Engineer: The target is an HTH asnC-type domain-containing protein: MAQLDELDKAILAQLQSDARKTNREVAAAVGVSPTTALDRTRGLRERGVIRGALLDVDLPSIGRGVQALIAVRVRPPSRRNIEGFRNWVNALPDLVGLYVTTGTEDFILHVAVPDNDALYAFVIDKLTERPEVADVRTSMVFEHSRRTKITPVDR

The starting design is a 67-residue minibinder: SNKYHAKLSLSDIAWYIGFLNEKVKTAKTKKDKAEATDFFERIAAIAKAQGYKKDLKELERIYAKLN

In silico complex, binder last:
Amino acid sequence: MAQLDELDKAILAQLQSDARKTNREVAAAVGVSPTTALDRTRGLRERGVIRGALLDVDLPSIGRGVQALIAVRVRPPSRRNIEGFRNWVNALPDLVGLYVTTGTEDFILHVAVPDNDALYAFVIDKLTERPEVADVRTSMVFEHSRRTKITPVDR
Amino acid sequence: SNKYHAKLSLSDIAWYIGFLNEKVKTAKTKKDKAEATDFFERIAAIAKAQGYKKDLKELERIYAKLN
Repeated sequence: MAQLDELDKAILAQLQSDARKTNREVAAAVGVSPTTALDRTRGLRERGVIRGALLDVDLPSIGRGVQALIAVRVRPPSRRNIEGFRNWVNALPDLVGLYVTTGTEDFILHVAVPDNDALYAFVIDKLTERPEVADVRTSMVFEHSRRTKITPVDR
Repeated sequence: SNKYHAKLSLSDIAWYIGFLNEKVKTAKTKKDKAEATDFFERIAAIAKAQGYKKDLKELERIYAKLN
């Protein structure tokens, strides 16, 4: 993995604070020419350090006021069943995050739905429709916070 | 397909018991009562299939209040 120098870190800090900053704004903030800022930002994208820029949407405000984490165990845990479940669940609009984990469960699903009826339907009508789904355990989410400004680790 | 094959945790069943209780307490219309009945029948079938006998009895006790 390519190391991040101090200019790379400064550019990342600017874009993590506001991904809409123009190349000129970034250049001015980090004290380099626009050409240098552009080349460095392109390099961060090409190396996969910057994977994209997305809106941070308030889920309750768009009608998704109920969130849950759902642990799912797939049996048998064949490649076909694991990959098949992963591909299928990623197509569901209520899924807002997916974790593939070690331990007793194979997946943890982060879902955001309008109400408790919708959560019930997601579990009973969608998840249990899958013959490979052996175990389901639902944990209601009452608070979720996610840090968006992540400091790179020095090597 | 057997939609009751997946094992729900005891905490999931407890949550569904509470949800049935709210449906029964707030049911006013014929439509509300039909929805509560459908919900009860589906969760009770799961509780029965998975051997959750105490929870099944609680579901039945709550459901009896609907009428």

Where do they meet?

Analyst: The binder's opening loop pairs with a target strand around A134–T138, while two binder helices cover a helical surface around Y120. All residues we discuss above 100 are the target's; the rest are the binder's. The structures and binding changes are computed predictions, unconfirmed by measurement.

Engineer: Is the first step, K7S with F39D, stronger, weaker or unchanged?

Analyst: Predicted weaker, with no reliable bound arrangement. K7 pairs through its backbone with A134 and V136, and F39 rests against Y120. Aspartate may suit that aromatic surface poorly, though either change could be responsible.

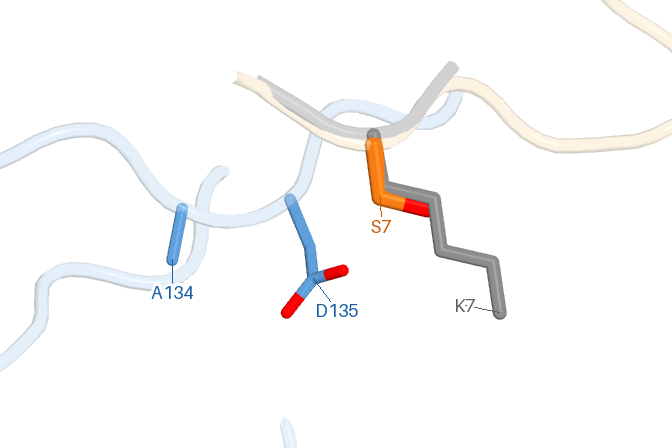
K7S near A134 and D135, with the old side chain gray, the new one orange and target residues blue. Dashes in these pictures mark polar contacts in a single prediction; the text counts only contacts that most of the models share.

Engineer: Does D12S with Y16H hold on more tightly?

Analyst: Seemingly not; the modelled grip loosens and placement becomes uncertain. D12 hydrogen-bonds to T138's backbone and side chain, while Y16 meets Y120. The shorter replacements may fall short of those partners.

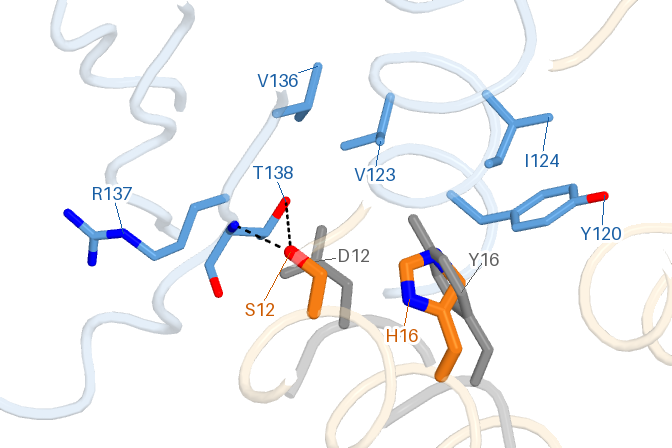
D12S and Y16H beside Y120, R137 and T138.

Engineer: Does A6S with W15F cost any binding?

Analyst: No, predicted binding holds, though the pair is not kept. Serine adds a hydrogen bond to V133's backbone, and phenylalanine covers N116, L119 and M140 as tryptophan does, so a smaller ring seems adequate.

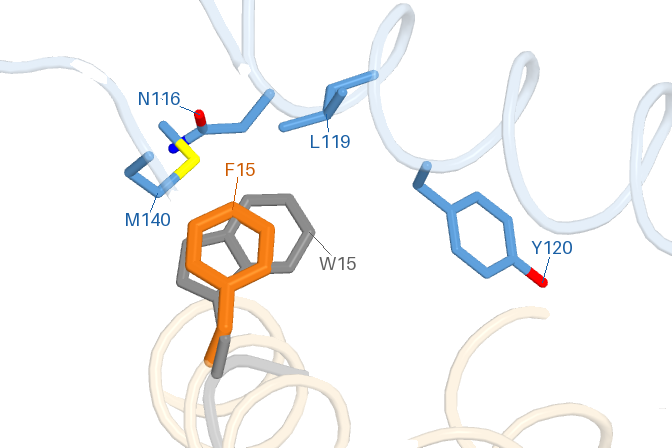
W15F beside N116, L119 and M140.

Engineer: Might H5W with K7F bind more poorly?

Analyst: Yes, poorer binding is expected, without a dependable pose. H5 hydrogen-bonds to the backbones of R130 and V133, which bulky tryptophan may not manage, but the strand-pairing K7 changes too.

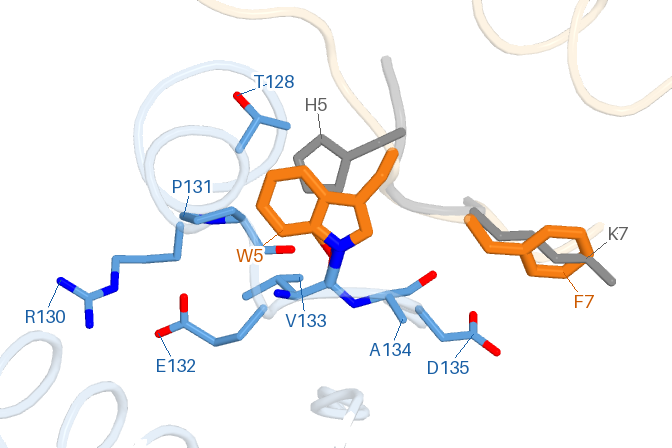
H5W and K7F near R130, V133 and A134.

Engineer: Could H5W with F19K give a tighter hold?

Analyst: No, a looser hold is predicted, again with uncertain placement. H5W is common to both steps, but replacing the F19 ring that lies against N116 and D117 may also hurt.

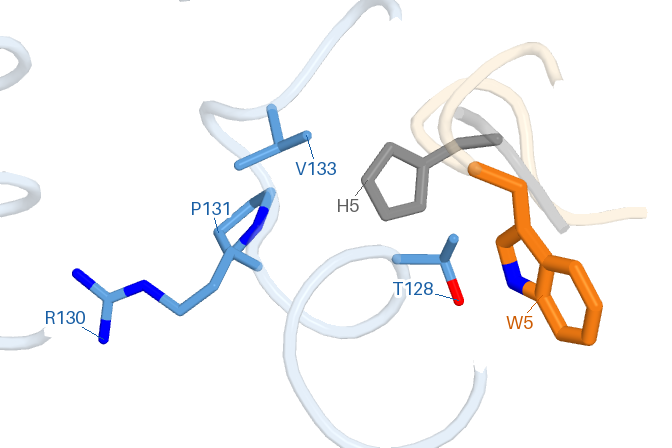
H5W beside T128, R130, P131 and V133.

Engineer: Against the best design so far, still the start, is K7Y with D12H tighter or looser?

Analyst: Looser in the prediction, which settles on no clear pose. Both positions grip the target strand, and histidine plausibly cannot reproduce aspartate's hydrogen bonds to T138.

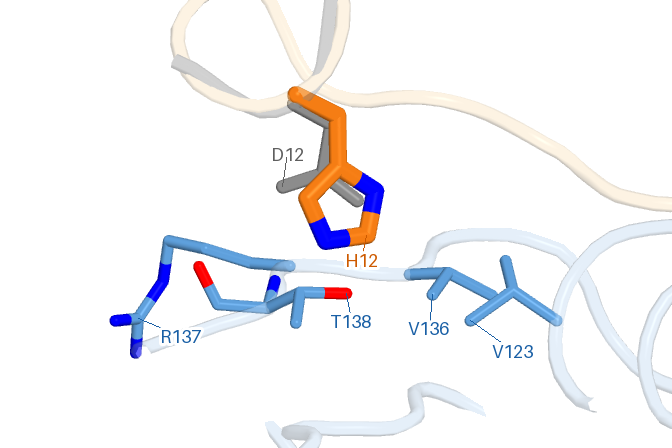
D12H laid onto the earlier design's pose, near R137 and T138.

Engineer: How would you sort E35Y with R42K: stronger, weaker or unchanged?

Analyst: Predicted stronger, and both carry forward. E35 has no steady partner, whereas tyrosine hydrogen-bonds to D117 and leans on Y120. Lysine keeps arginine's salt bridge to D125 but trades Y120 for I124. I43 also reaches I124 and H5 bonds to P131's backbone, while W15 leaves M140. Wider coverage of the target helix may explain the gain, but neither change can claim it alone.

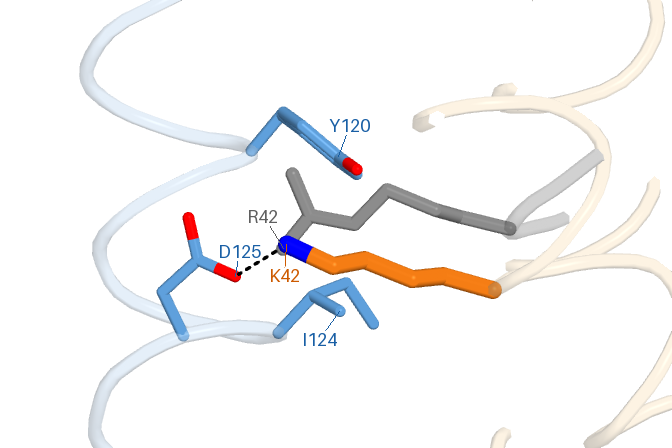
R42K beside Y120, I124 and D125.

Engineer: Does adding H5S and Y16L tighten the grip?

Analyst: Seemingly not; the computed grip loosens. Serine gives up histidine's hydrogen bonds to the backbones of R130, P131 and V133. Leucine only grazes Y120 and I124, where tyrosine sits snugly, and W15 loses N116.

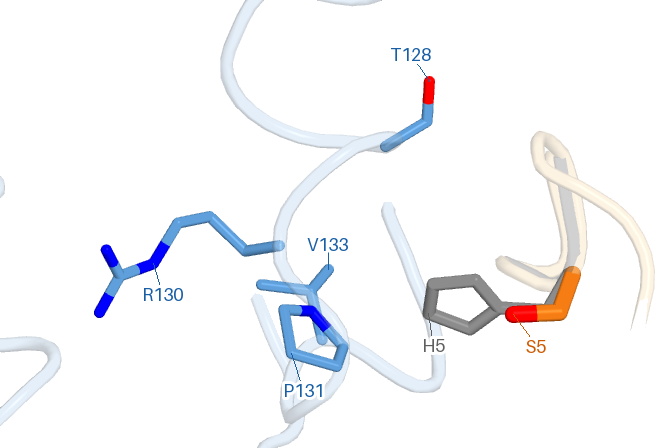
H5S near R130, P131 and V133.

Engineer: Do W15Q and I43F cost us anything?

Analyst: Yes, predicted binding drops. Glutamine loses tryptophan's packing with N116 and L119, and phenylalanine loses isoleucine's with Y120 and I124. The Y35 bond to D117 goes too. Position 15 may need a hydrophobic face, and 43 a compact shape.

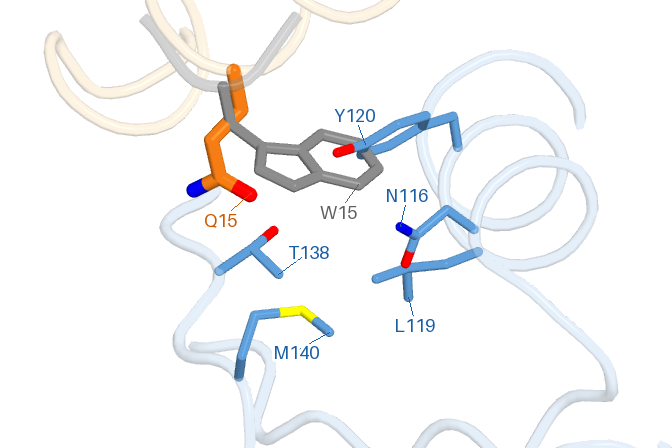
W15Q beside N116, L119 and M140.

Engineer: Might L8T alone bind more poorly?

Analyst: Yes, far poorer binding is expected, with no trustworthy pose. L8 touches both I124 and V136, bridging the target's helix and strand. Threonine is probably too short and polar for that hydrophobic gap.

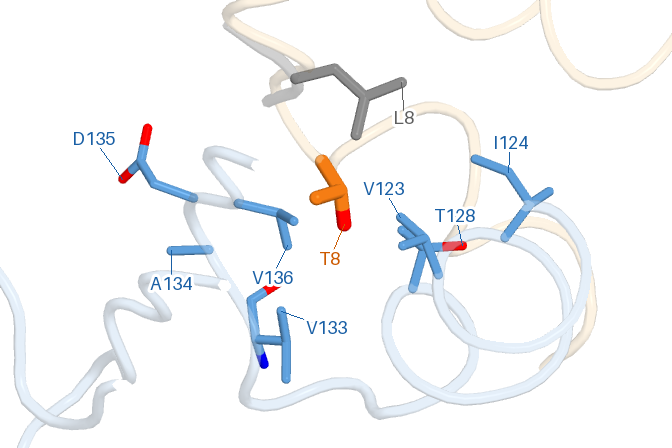
L8T laid onto the earlier design's pose, near I124 and V136.

Engineer: Could D12V with K23I strengthen the hold?

Analyst: No, the modelled hold is far looser and its geometry uncertain. These hydrocarbon side chains can supply neither D12's hydrogen bonds to T138 nor K23's salt bridge to D117, so two polar anchors go together.

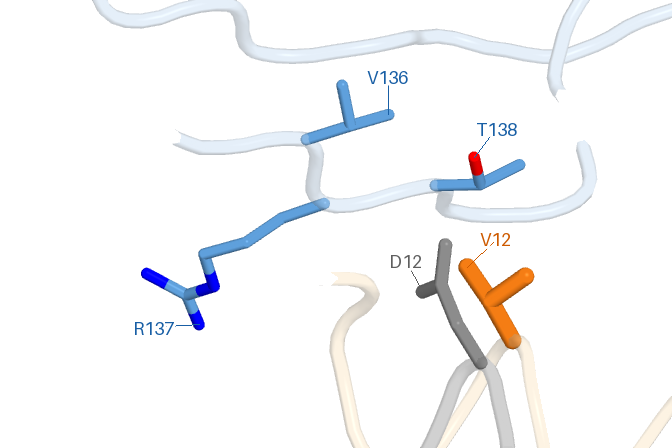
D12V beside V136, R137 and T138.

Engineer: Is F39I tighter or looser than the best design so far?

Analyst: Far tighter by prediction, and it is kept. Both residues meet Y120 from the second helix, so the contacts do not explain the gain. Branched isoleucine may simply fit that ring better.

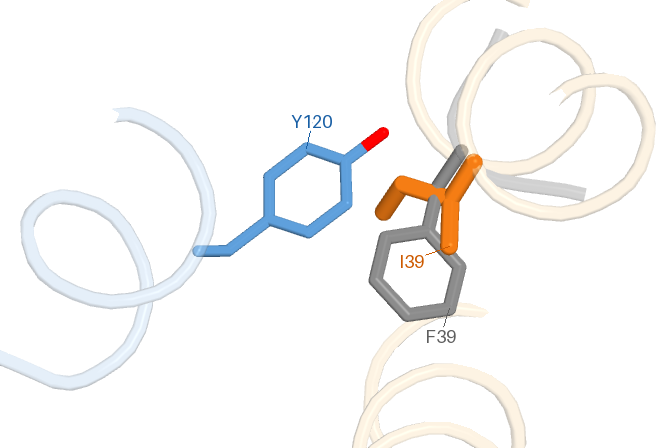
F39I beside Y120.

Engineer: Where does S1Q with Y4S fall: stronger, weaker or unchanged?

Analyst: Predicted about unchanged, so neither is kept. Position 1 loses a faint touch on E129 and position 4 gains one on T128. This tip of the loop seems peripheral.

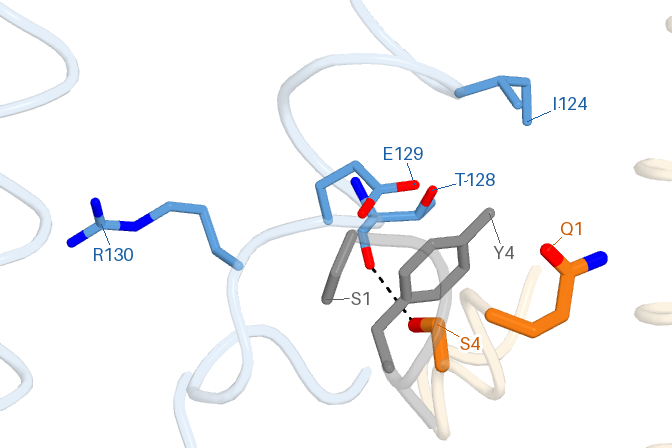
Y4S and S1Q near T128 and E129.

Engineer: Does Y4K with S9P hold on more tightly?

Analyst: Seemingly yes, in the prediction, and both carry forward. Position 4 has no steady contact either way. Proline stays against R137 but, lacking an amide hydrogen, loses the backbone bond to V136; L8 also slips off V136. The contacts do not explain this gain. Proline might stiffen the loop, or lysine's charge might help.

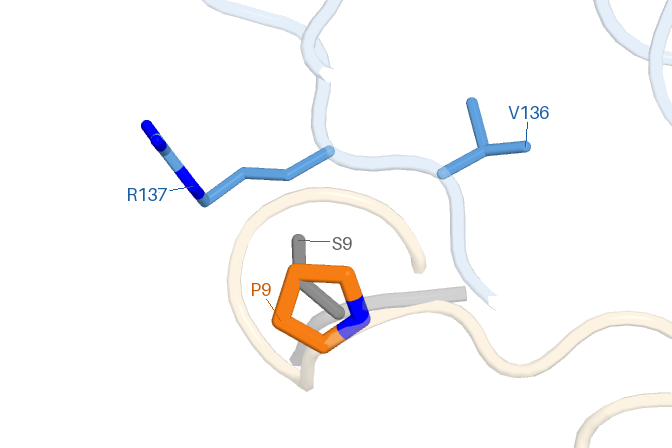
S9P beside V136 and R137.

Engineer: Is there a cost to A6F with I39L?

Analyst: Yes, computed binding falls. Phenylalanine leaves T128 and reaches more of the target, including V123, I124 and L127, and K7 and L8 gain strand contacts. Leucine still meets Y120, but I43 loses it, and Y35 shifts its packing from D117 to Y120. Either change may unsettle the fit despite the added contacts.

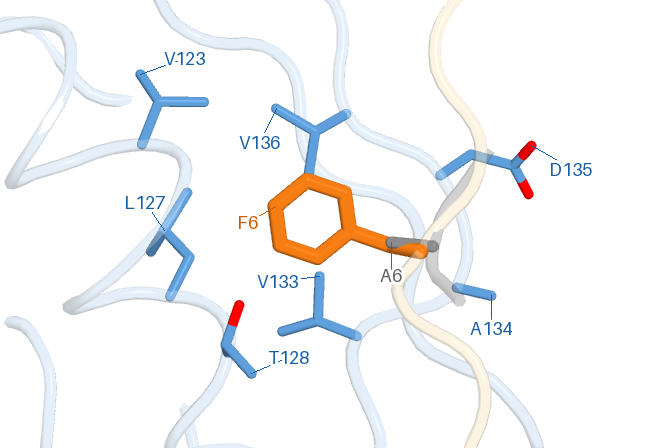
A6F beside V123, L127, T128 and V133.

Engineer: Would you expect K23Q to bind more poorly?

Analyst: Yes, poorer binding is expected. Lysine on the first helix forms a salt bridge with D117, which neutral glutamine merely brushes. This lone change suggests that the charge matters.

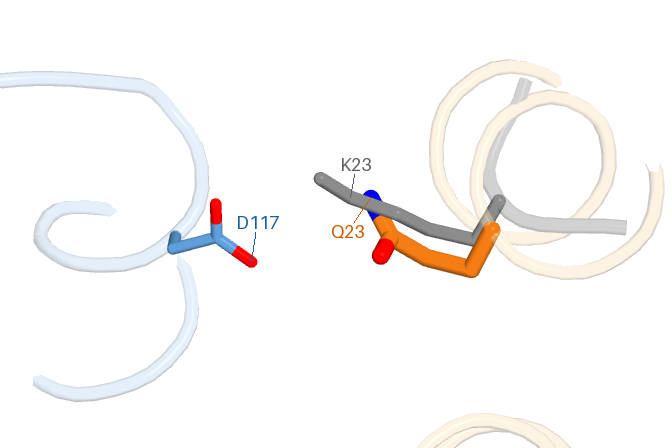
K23Q beside D117.

Engineer: Could K7G give a tighter hold?

Analyst: No, a looser one is predicted. Backbone pairing with A134 and V136 survives, and L8 regains V136, so contacts offer no explanation. Glycine's flexibility may make the loop costlier to order.

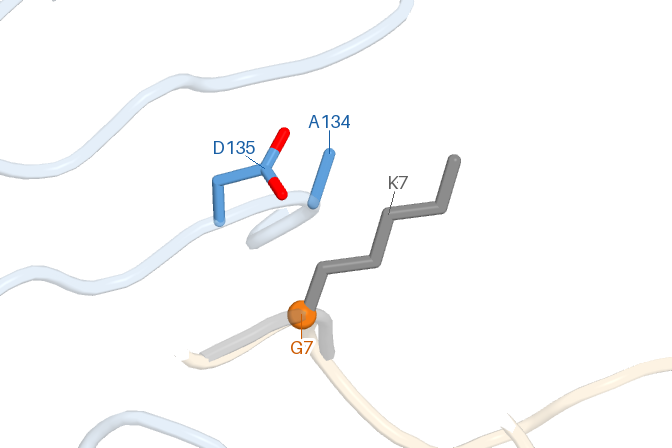
K7G beside A134 and D135.

Engineer: Relative to the best design so far, is D12Y tighter or looser?

Analyst: Far looser, as modelled. Tyrosine still touches R137 but loses the hydrogen bonds to T138, while A6 leaves V133 and K7 unpairs from A134. The small carboxylate appears to secure the neighbouring loop, consistent with every earlier replacement of D12.

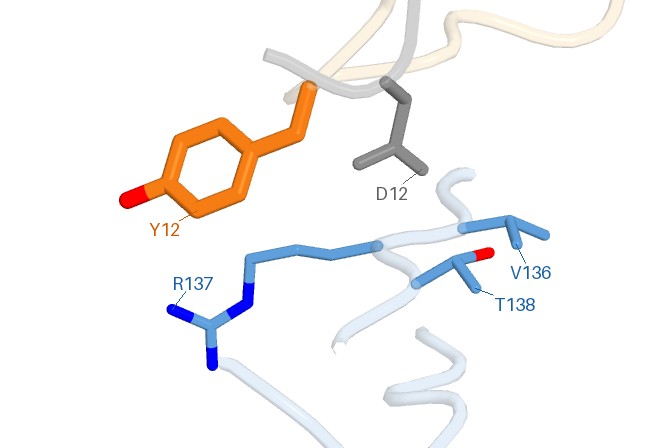
D12Y beside V136, R137 and T138.

Engineer: Is Y16F with D55E stronger, weaker or unchanged?

Analyst: About unchanged in predicted binding, and neither is kept. Phenylalanine retains Y120 and I124 and adds V123, suggesting that the hydroxyl is dispensable. Position 55, on the third helix, has no steady target contact with either side chain.

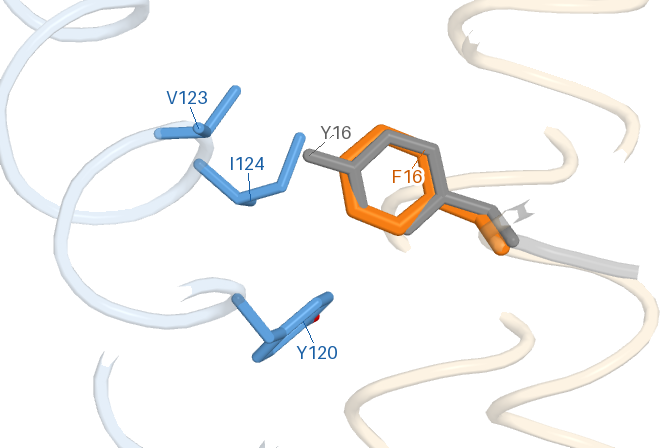
Y16F beside Y120, V123 and I124.

Engineer: Which design is best overall?

Analyst: The one carrying Y4K, S9P, E35Y, F39I and R42K, predicted to bind far better than the start, with a confidently modelled interface: SNKKHAKLPLSDIAWYIGFLNEKVKTAKTKKDKAYATDIFEKIAAIAKAQGYKKDLKELERIYAKLN

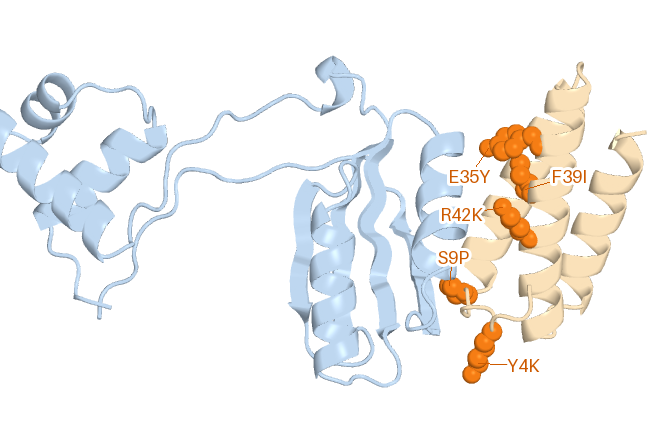
The final complex, with the target pale blue, the binder pale orange and side chains that differ from the start as orange spheres.

Engineer: What does this target want from a binder?

Analyst: Along the strand, the predictions favor aspartate at 12 to bond with T138, backbone pairing at 7, and hydrophobic leucine at 8. Proline at 9 is favored together with lysine at 4.

Over the helical surface, they favor aromatic rings at 15, 16 and 19, and isoleucine at 39 and 43 against Y120. Positive charges at 23 and 42 meet D117 and D125, and tyrosine at 35 adds a hydrogen bond to D117.

The clearest things to avoid are replacing D12, putting a small polar residue at 8, removing the charge at 23 and using glycine at 7. Bulky rings at 5, 6 and 43 also look unfavorable, though that evidence comes only from paired changes.